# Design review: a nanobody against Thermus thermophilus TT_C1581

The target was the UPF0145 protein TT_C1581 from Thermus thermophilus.

Target sequence: MGVMEILVSTLEAVPGYRVAQVLGVVKGSTVRSKHLGKDLLAGLRTLVGGELPEYTEMLQEAREVAEARMLEEARRLGAHAVLGVRYATASVMQGAAEILVYGTAVRLEPARER

Starting nanobody, numbered sequentially along the chain: EVQLLESGGGEVQPGGSLRLSCAASGFTLPSYGTSWYRQAPGKQREWVSTIFRSGNKEYAESVKGRFTISRDNAKNTLYLQMSSLRAEDTAVYYCAKRVKRSLNPFITLYYTYWGQGTLVTVKP

Every structure and binding outcome here was computed by a predictive model, and none was measured.

## Variant 1: Phe106→Lys

Binder Phe106, in CDR3, rested against target Leu11 and made a backbone hydrogen bond to target Ser9. In predicted binding, the Phe106→Lys variant was impaired, and it was dropped.

Lysine kept both contacts, while binder Arg98 lost its packing on target Leu71. A charged side chain may have been a poor neighbour for the hydrophobic Leu11.

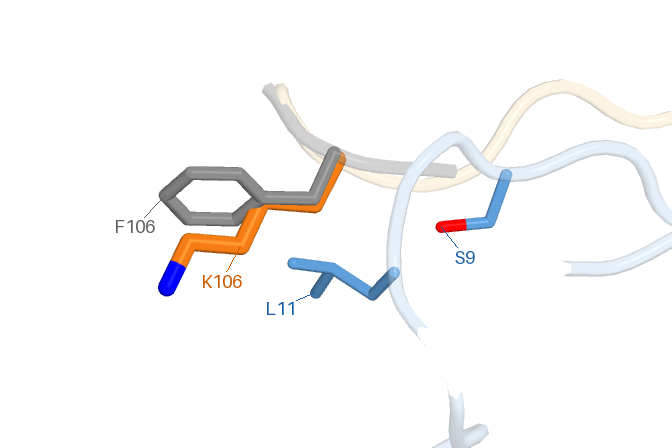
Phe106→Lys beside target Ser9 and Leu11, with the old side chain gray, the new one orange and target residues blue. Only one of the repeated predictions is pictured each time, with dashes for its possible hydrogen bonds; the text follows the consensus of the predictions, so the two can differ.

## Variant 2: Ile107→Trp, Tyr110→Leu, Tyr111→His

In CDR3, Ile107 lay on target Leu7 and Tyr111 on target Glu5. Binder Tyr110 paired backbones with target Ile6, packed against target Val8 and Leu71, and hydrogen-bonded to target Glu67. Per the model, binding after these edits moved sharply downward from the running best, and they were discarded.

The binder could no longer be placed reliably. Tryptophan may have crowded the target strand, or leucine may have underfilled the tyrosine's space, but the effects could not be separated.

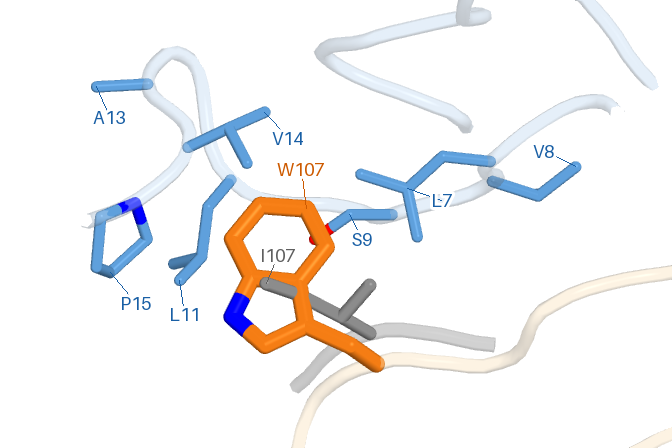
Ile107→Trp among target residues including Leu7, Leu11, Val14 and Pro15.

## Variant 3: Phe106→Thr

This edit put a small polar residue in place of the CDR3 ring that lay on target Leu11. Modelled against the target, the variant showed essentially no change in affinity, and the starting design remained the running best.

Threonine still touched Leu11 and kept the backbone bond to target Ser9, suggesting that the position did not require an aromatic ring.

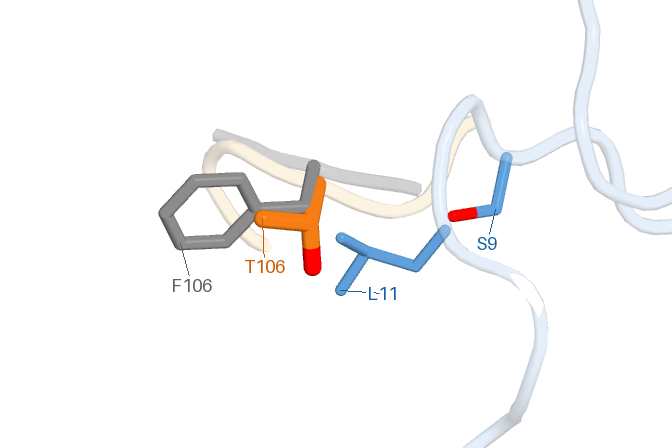
Phe106→Thr beside target Ser9 and Leu11.

## Variant 4: Thr112→Leu

Thr112, in CDR3, paired backbones with target Met4 and packed against it. With Thr112→Leu introduced, the prediction was tighter binding, and this variant became the running best.

Leucine only grazed target Gly2 and Val3, and binder Glu58 lost its salt bridge to target Arg32. These contacts did not explain the gain.

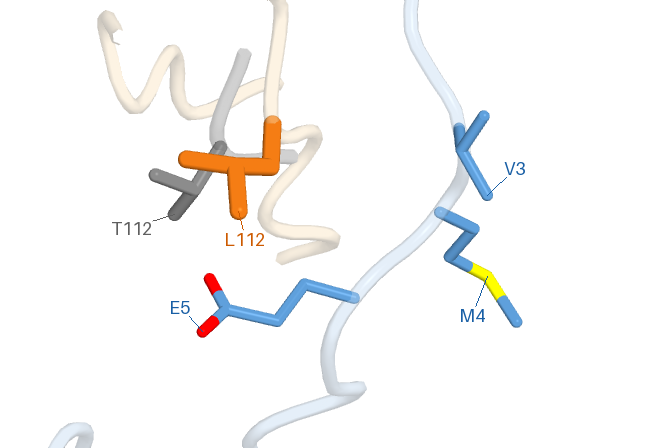
Thr112→Leu alongside target Val3, Met4 and Glu5.

## Variant 5: Phe106→Glu, Leu112→Ile

In CDR3, Phe106 contacted target Ser9 and Leu11, while Leu112 brushed target Gly2 and Val3. Predicted affinity with this pair was greatly diminished versus the running best, and neither edit was kept.

Glutamate preserved the old contacts, and isoleucine paired with and packed on target Met4, so the edited sites showed no obvious defect. Charge near Leu11 was again a plausible cost, although the β-branched isoleucine could also have contributed.

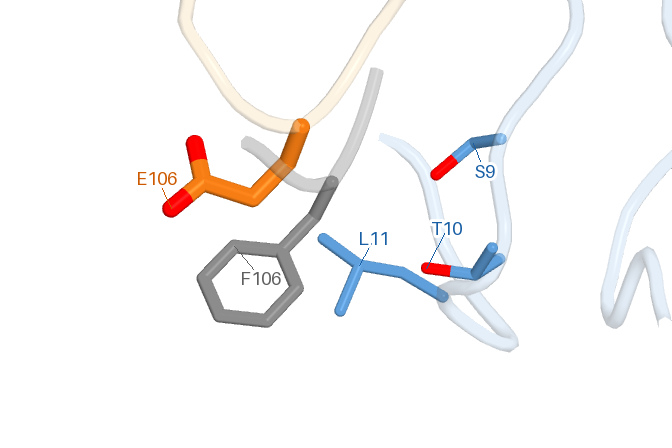
Phe106→Glu beside target Ser9, Thr10 and Leu11.

## Variant 6: Glu58→Asp, Arg98→Gln, Leu109→Ser

Glu58 in CDR2 skimmed the target helix at Val65 and Arg69, as did Arg98 in CDR3 at target Ala68, Leu71 and Glu72. Leu109, also in CDR3, lay against target Leu7. Once the binder acquired these edits, the complex was predicted to be more stable, and all three were carried forward.

Asp58 formed a salt bridge with target Arg69, Gln98 hydrogen-bonded to target Arg75, and Ser109 hydrogen-bonded to target Glu5. Binder Leu112 also settled against Arg75. Better-matched polar partners probably helped, as might removing a positive charge near Arg75, but no single edit could take the credit.

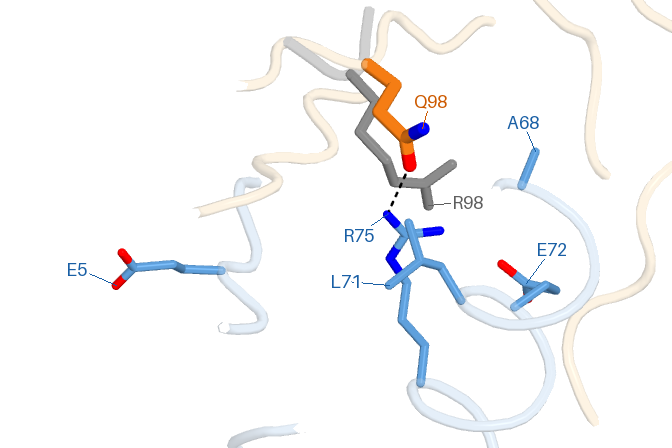
Arg98→Gln with target Glu5, Ala68, Leu71, Glu72 and Arg75.

## Variant 7: Gln98→Leu, Leu112→Glu

Both CDR3 residues met target Arg75, Gln98 through a hydrogen bond and Leu112 through packing. In the running best, Leu112 also paired backbones with target Met4. In modelled binding, this variant was severely impaired, and it was set aside.

No dependable binding arrangement emerged. Leucine could not supply glutamine's side-chain hydrogen bond, and glutamate may have been costly to bury even near an arginine. Either could have been responsible.

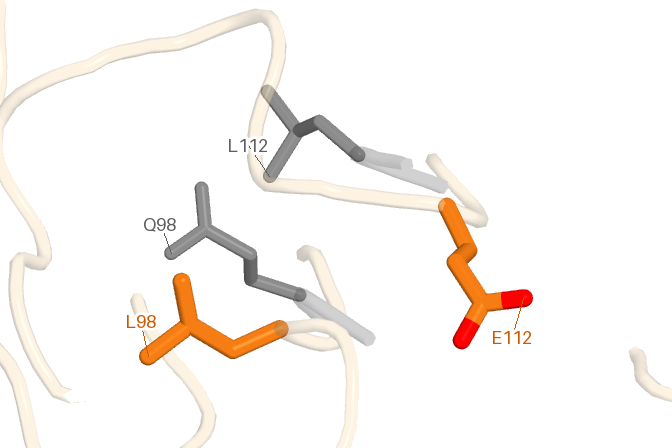
Leu112→Glu and Gln98→Leu, with the old binder laid onto the new pose and no target residue near enough to draw.

## Variant 8: Phe106→His

This edit placed a smaller, more polar ring where CDR3's Phe106 met target Ser9 and Leu11. Relative to the running best, computed binding probably moved downward, and the variant was not adopted.

Histidine retained both contacts. Any cost may have come from a less hydrophobic surface against Leu11, though the tolerance of threonine argued against polarity alone.

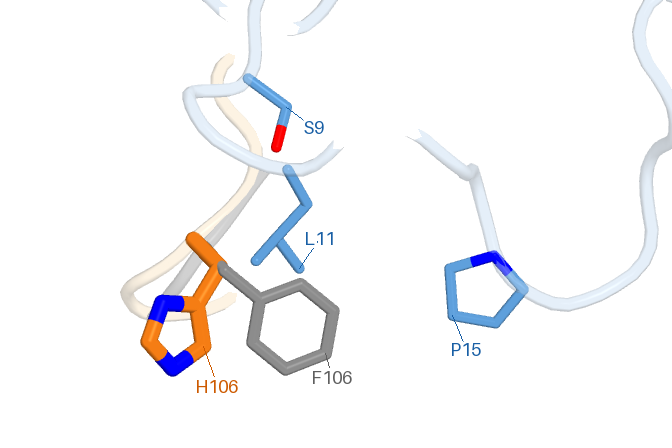
Phe106→His near target Ser9, Leu11 and Pro15.

## Variant 9: Thr108→Leu, Tyr110→Phe

CDR3's Thr108 and Tyr110 paired backbones with target Val8 and Ile6, respectively. The tyrosine also packed against target Val8 and Leu71 and hydrogen-bonded to target Glu67. Assessed against the target, the variant gave no clear change in predicted affinity, so the running best stood.

The backbone bonds and ring packing survived. The hydroxyl's bond disappeared, while binder Lys100 gained a salt bridge to Glu67. The hydroxyl therefore seemed dispensable, or at least replaceable.

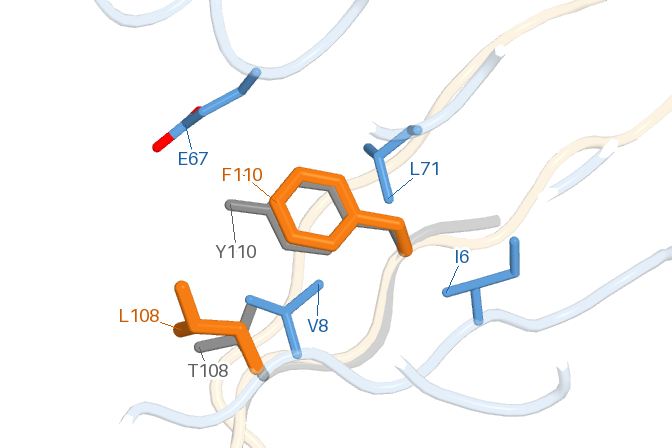
Tyr110→Phe and Thr108→Leu with target Ile6, Val8, Glu67 and Leu71.

## Variant 10: Lys100→Tyr, Ile107→Lys

In the running best's CDR3, Lys100 scarcely reached target Glu67, and Ile107 nestled against target Leu7 and Val14. Introducing these edits led the model to expect much looser binding, and both were rejected.

The model found no convincing placement for the binder. Lysine may have suited the hydrophobic patch poorly, or losing the positive charge near Glu67 may have mattered.

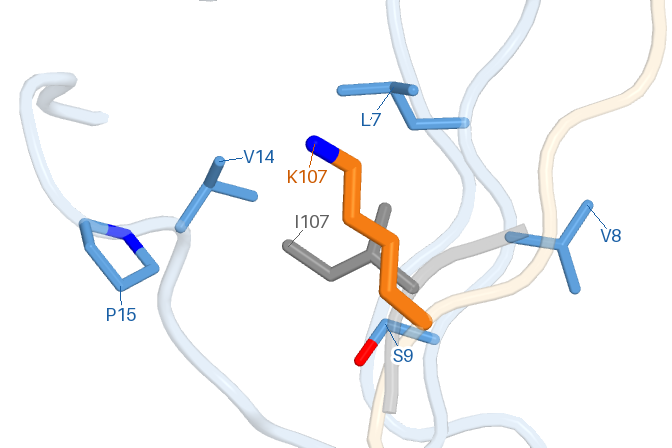
Ile107→Lys near target Leu7, Val8, Ser9, Val14 and Pro15.

## Variant 11: Ser54→Arg, Ile107→Asp, Tyr111→Asn

Ser54, in CDR2, hydrogen-bonded to target Glu61. In CDR3, Ile107 touched target Leu7 and Val14, while Tyr111 lay across target Val3 and Glu5 and hydrogen-bonded to the latter. Predicted affinity was roughly retained from the running best, which stayed in place.

Arg54 made salt bridges to target Glu57 and Glu61, Asp107 hydrogen-bonded to target Ser9, and Asn111 touched target Glu5. The new polar contacts may have offset the lost packing. Binder position 107 evidently could accept a charge in this combination.

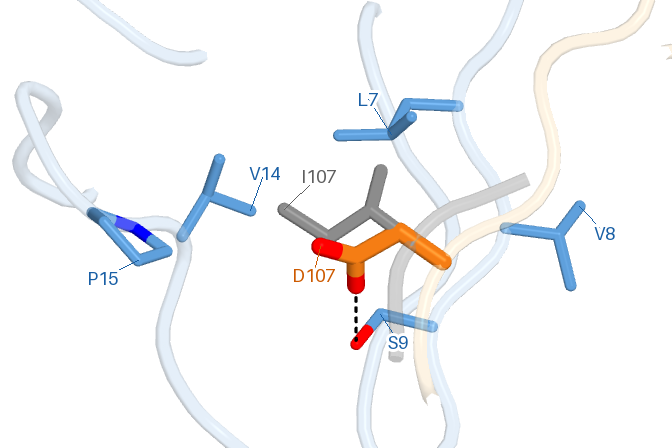
Ile107→Asp near target Leu7, Val8, Ser9, Val14 and Pro15.

## Variant 12: Ser54→Gly, Asn56→Ile, Leu112→Met

Ser54 and Asn56, in CDR2, both hydrogen-bonded to target Glu61. CDR3's Leu112 paired with target Met4 and leaned on target Arg75. In computed binding, the variant was probably impaired, and it was not kept.

CDR2 now bonded to Glu61 through its backbone, and Ile56 packed against target Arg32, Glu61 and Val65. Met112 kept the backbone pairing but left Arg75, and binder Tyr37 lost its packing on target Glu72. Those losses may have outweighed the additions.

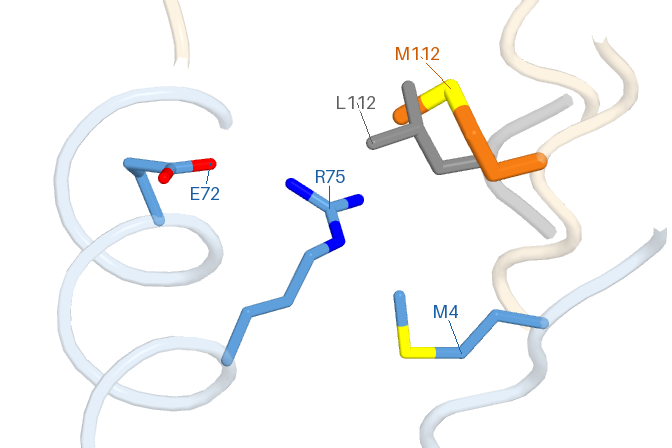
Leu112→Met with target Met4, Glu72 and Arg75.

## Variant 13: Arg53→Pro

Arg53, in CDR2, formed a salt bridge with target Glu64. Per the model, binding after Arg53→Pro moved neither clearly up nor down, and the running best was unchanged.

Proline made only glancing contact with target Glu61 and Glu64, while binder Tyr32 picked up hydrogen bonds to target Glu64 and Glu67. The salt bridge apparently contributed little or was compensated for.

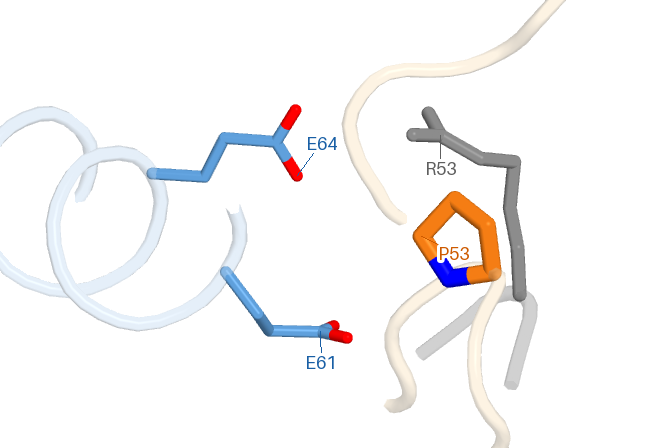
Arg53→Pro beside target Glu61 and Glu64.

## Variant 14: Ser54→Val, Thr108→Met, Tyr113→Gln

CDR2's Ser54 hydrogen-bonded to target Glu61. In CDR3, Thr108 paired backbones with target Val8, and Tyr113 rested on target Val3. Modelled against the target, this variant showed little change in affinity and was not carried forward.

Val54 packed against Glu61, Met108 kept the backbone bond, and Gln113 only brushed target Met1 and Gly2. With both leucine and methionine tolerated, binder position 108 seemed to work mainly through its backbone.

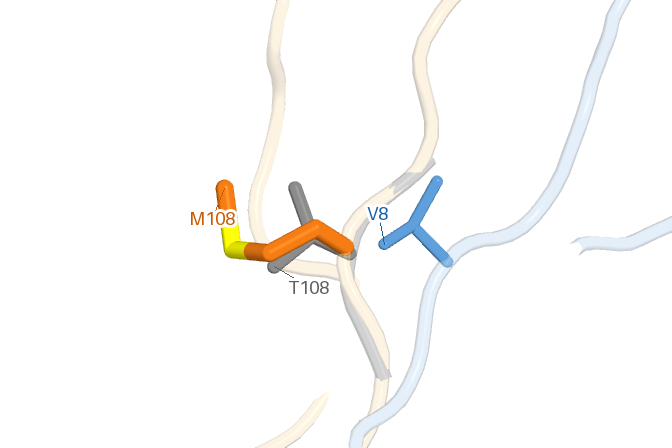
Thr108→Met beside target Val8.

## Variant 15: Phe106→His, Tyr111→Lys

In CDR3, Phe106 contacted target Ser9 and Leu11, and Tyr111 covered target Val3 and Glu5, hydrogen-bonding to the glutamate. With both edits introduced, the model predicted tighter binding, and the pair entered the running best.

His106 kept the old contacts, and Lys111 lay against Glu5. Because histidine alone had probably hurt on the same background, the gain pointed to Lys111, by itself or in concert with histidine. Attraction to the acidic Glu5 was a plausible reason, although no salt bridge appeared.

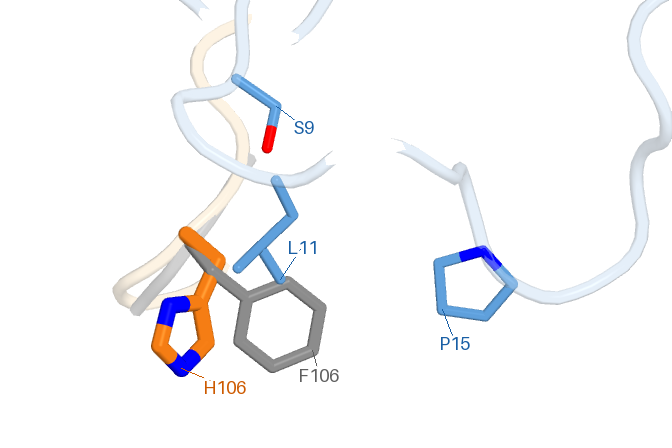
Phe106→His with target Ser9, Leu11 and Pro15.

## Variant 16: Asp58→Trp, Gln98→Trp

CDR2's Asp58 held a salt bridge to target Arg69, and CDR3's Gln98 hydrogen-bonded to target Arg75. Expected affinity with the two tryptophans was diminished versus the running best, and they were dropped.

Trp58 spread over target residues including Arg32, Glu61 and Val65, and Trp98 over target Met4, Ala68 and Leu71. Both original polar links vanished, as did the hydrogen bonds from binder Tyr37 to target Glu72 and Arg75. Broader packing apparently did not repay the loss of that network.

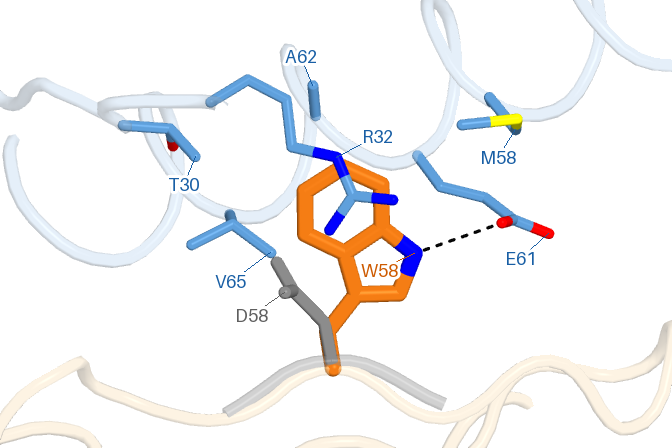
Asp58→Trp near target Thr30, Arg32, Met58, Glu61, Ala62 and Val65, with the old binder laid onto the new pose.

## Variant 17: Ser54→Gly

In the running best, CDR2's Ser54 only grazed target Glu61. With glycine there, the complex was predicted to be about as stable as before, and serine was retained.

Glycine made no consistent target contact, while binder Asn56 regained a hydrogen bond to Glu61. The serine side chain probably contributed little.

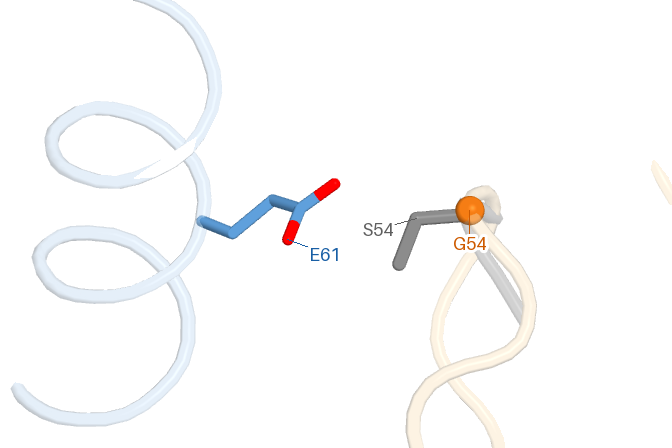
Ser54→Gly near target Glu61.

## Variant 18: Asp58→Tyr, Tyr110→Asn

CDR2's Asp58 was salt-bridged to target Arg69. CDR3's Tyr110 paired backbones with target Ile6 and set its ring against target Val8 and Leu71. In predicted binding, this variant was heavily impaired, and it was discarded.

The binder shifted on the target. Tyr58 lay on target Thr30 and Val65, Asn110 hardly reached target Met4, and binder Tyr37 lost its hold on target Glu72 and Arg75. Removing both the salt bridge and the ring that spanned strand and helix probably unseated the binder, though their shares were unresolved.

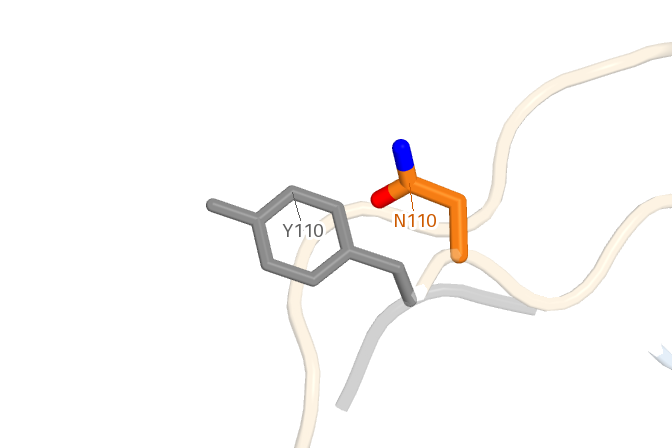
Tyr110→Asn, with the old binder laid onto the new pose and no target residue close enough to show.

## The final design

The overall best was variant 15, which carried Glu58→Asp, Arg98→Gln, Phe106→His, Leu109→Ser, Tyr111→Lys and Thr112→Leu. It was predicted to bind far better than the starting design, with a confidently modelled interface.

Final sequence: EVQLLESGGGEVQPGGSLRLSCAASGFTLPSYGTSWYRQAPGKQREWVSTIFRSGNKDYAESVKGRFTISRDNAKNTLYLQMSSLRAEDTAVYYCAKQVKRSLNPHITSYKLYWGQGTLVTVKP

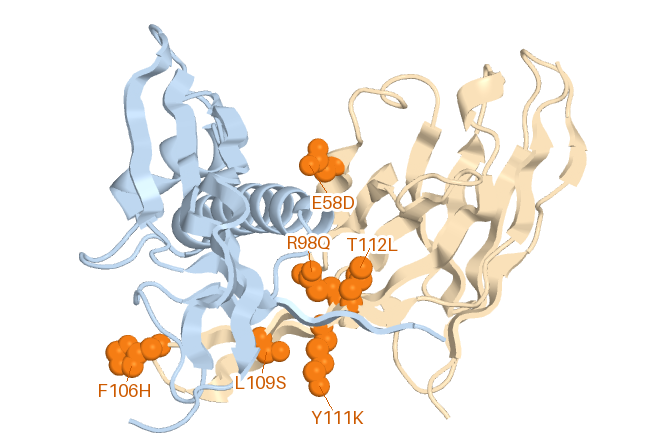
The whole final complex, with the target pale blue, the binder pale orange and side chains that differ from the start as orange spheres.

## What this target wants from a binder

The predictions favored a CDR3 running along the target's N-terminal strand, with binder positions 108, 110 and 112 and framework Trp114 pairing backbones with target Val8, Ile6, Met4 and Gly2. Along that stretch they favored an aromatic ring at 110, against target Val8 and Leu71, and leucine at 112, beside target Arg75. Binder Ser109 and Lys111 suited target Glu5, though each arrived with other edits.

On the target helix, the predictions favored compact polar partners: binder Asp58 for target Arg69, binder Gln98 for target Arg75, and framework Tyr37 for target Glu72 and Arg75. Binder Trp47 and Phe52 added aromatic packing but were never edited. Binder positions 53, 54, 108 and 113 appeared permissive.

The predictions argued against a charged residue at binder position 106, beside target Leu11. On the weaker evidence of combined edits, they also disfavored bulky aromatics at 58, hydrophobic replacements at 98, tryptophan or lysine at 107, glutamate at 112 and loss of the ring at 110.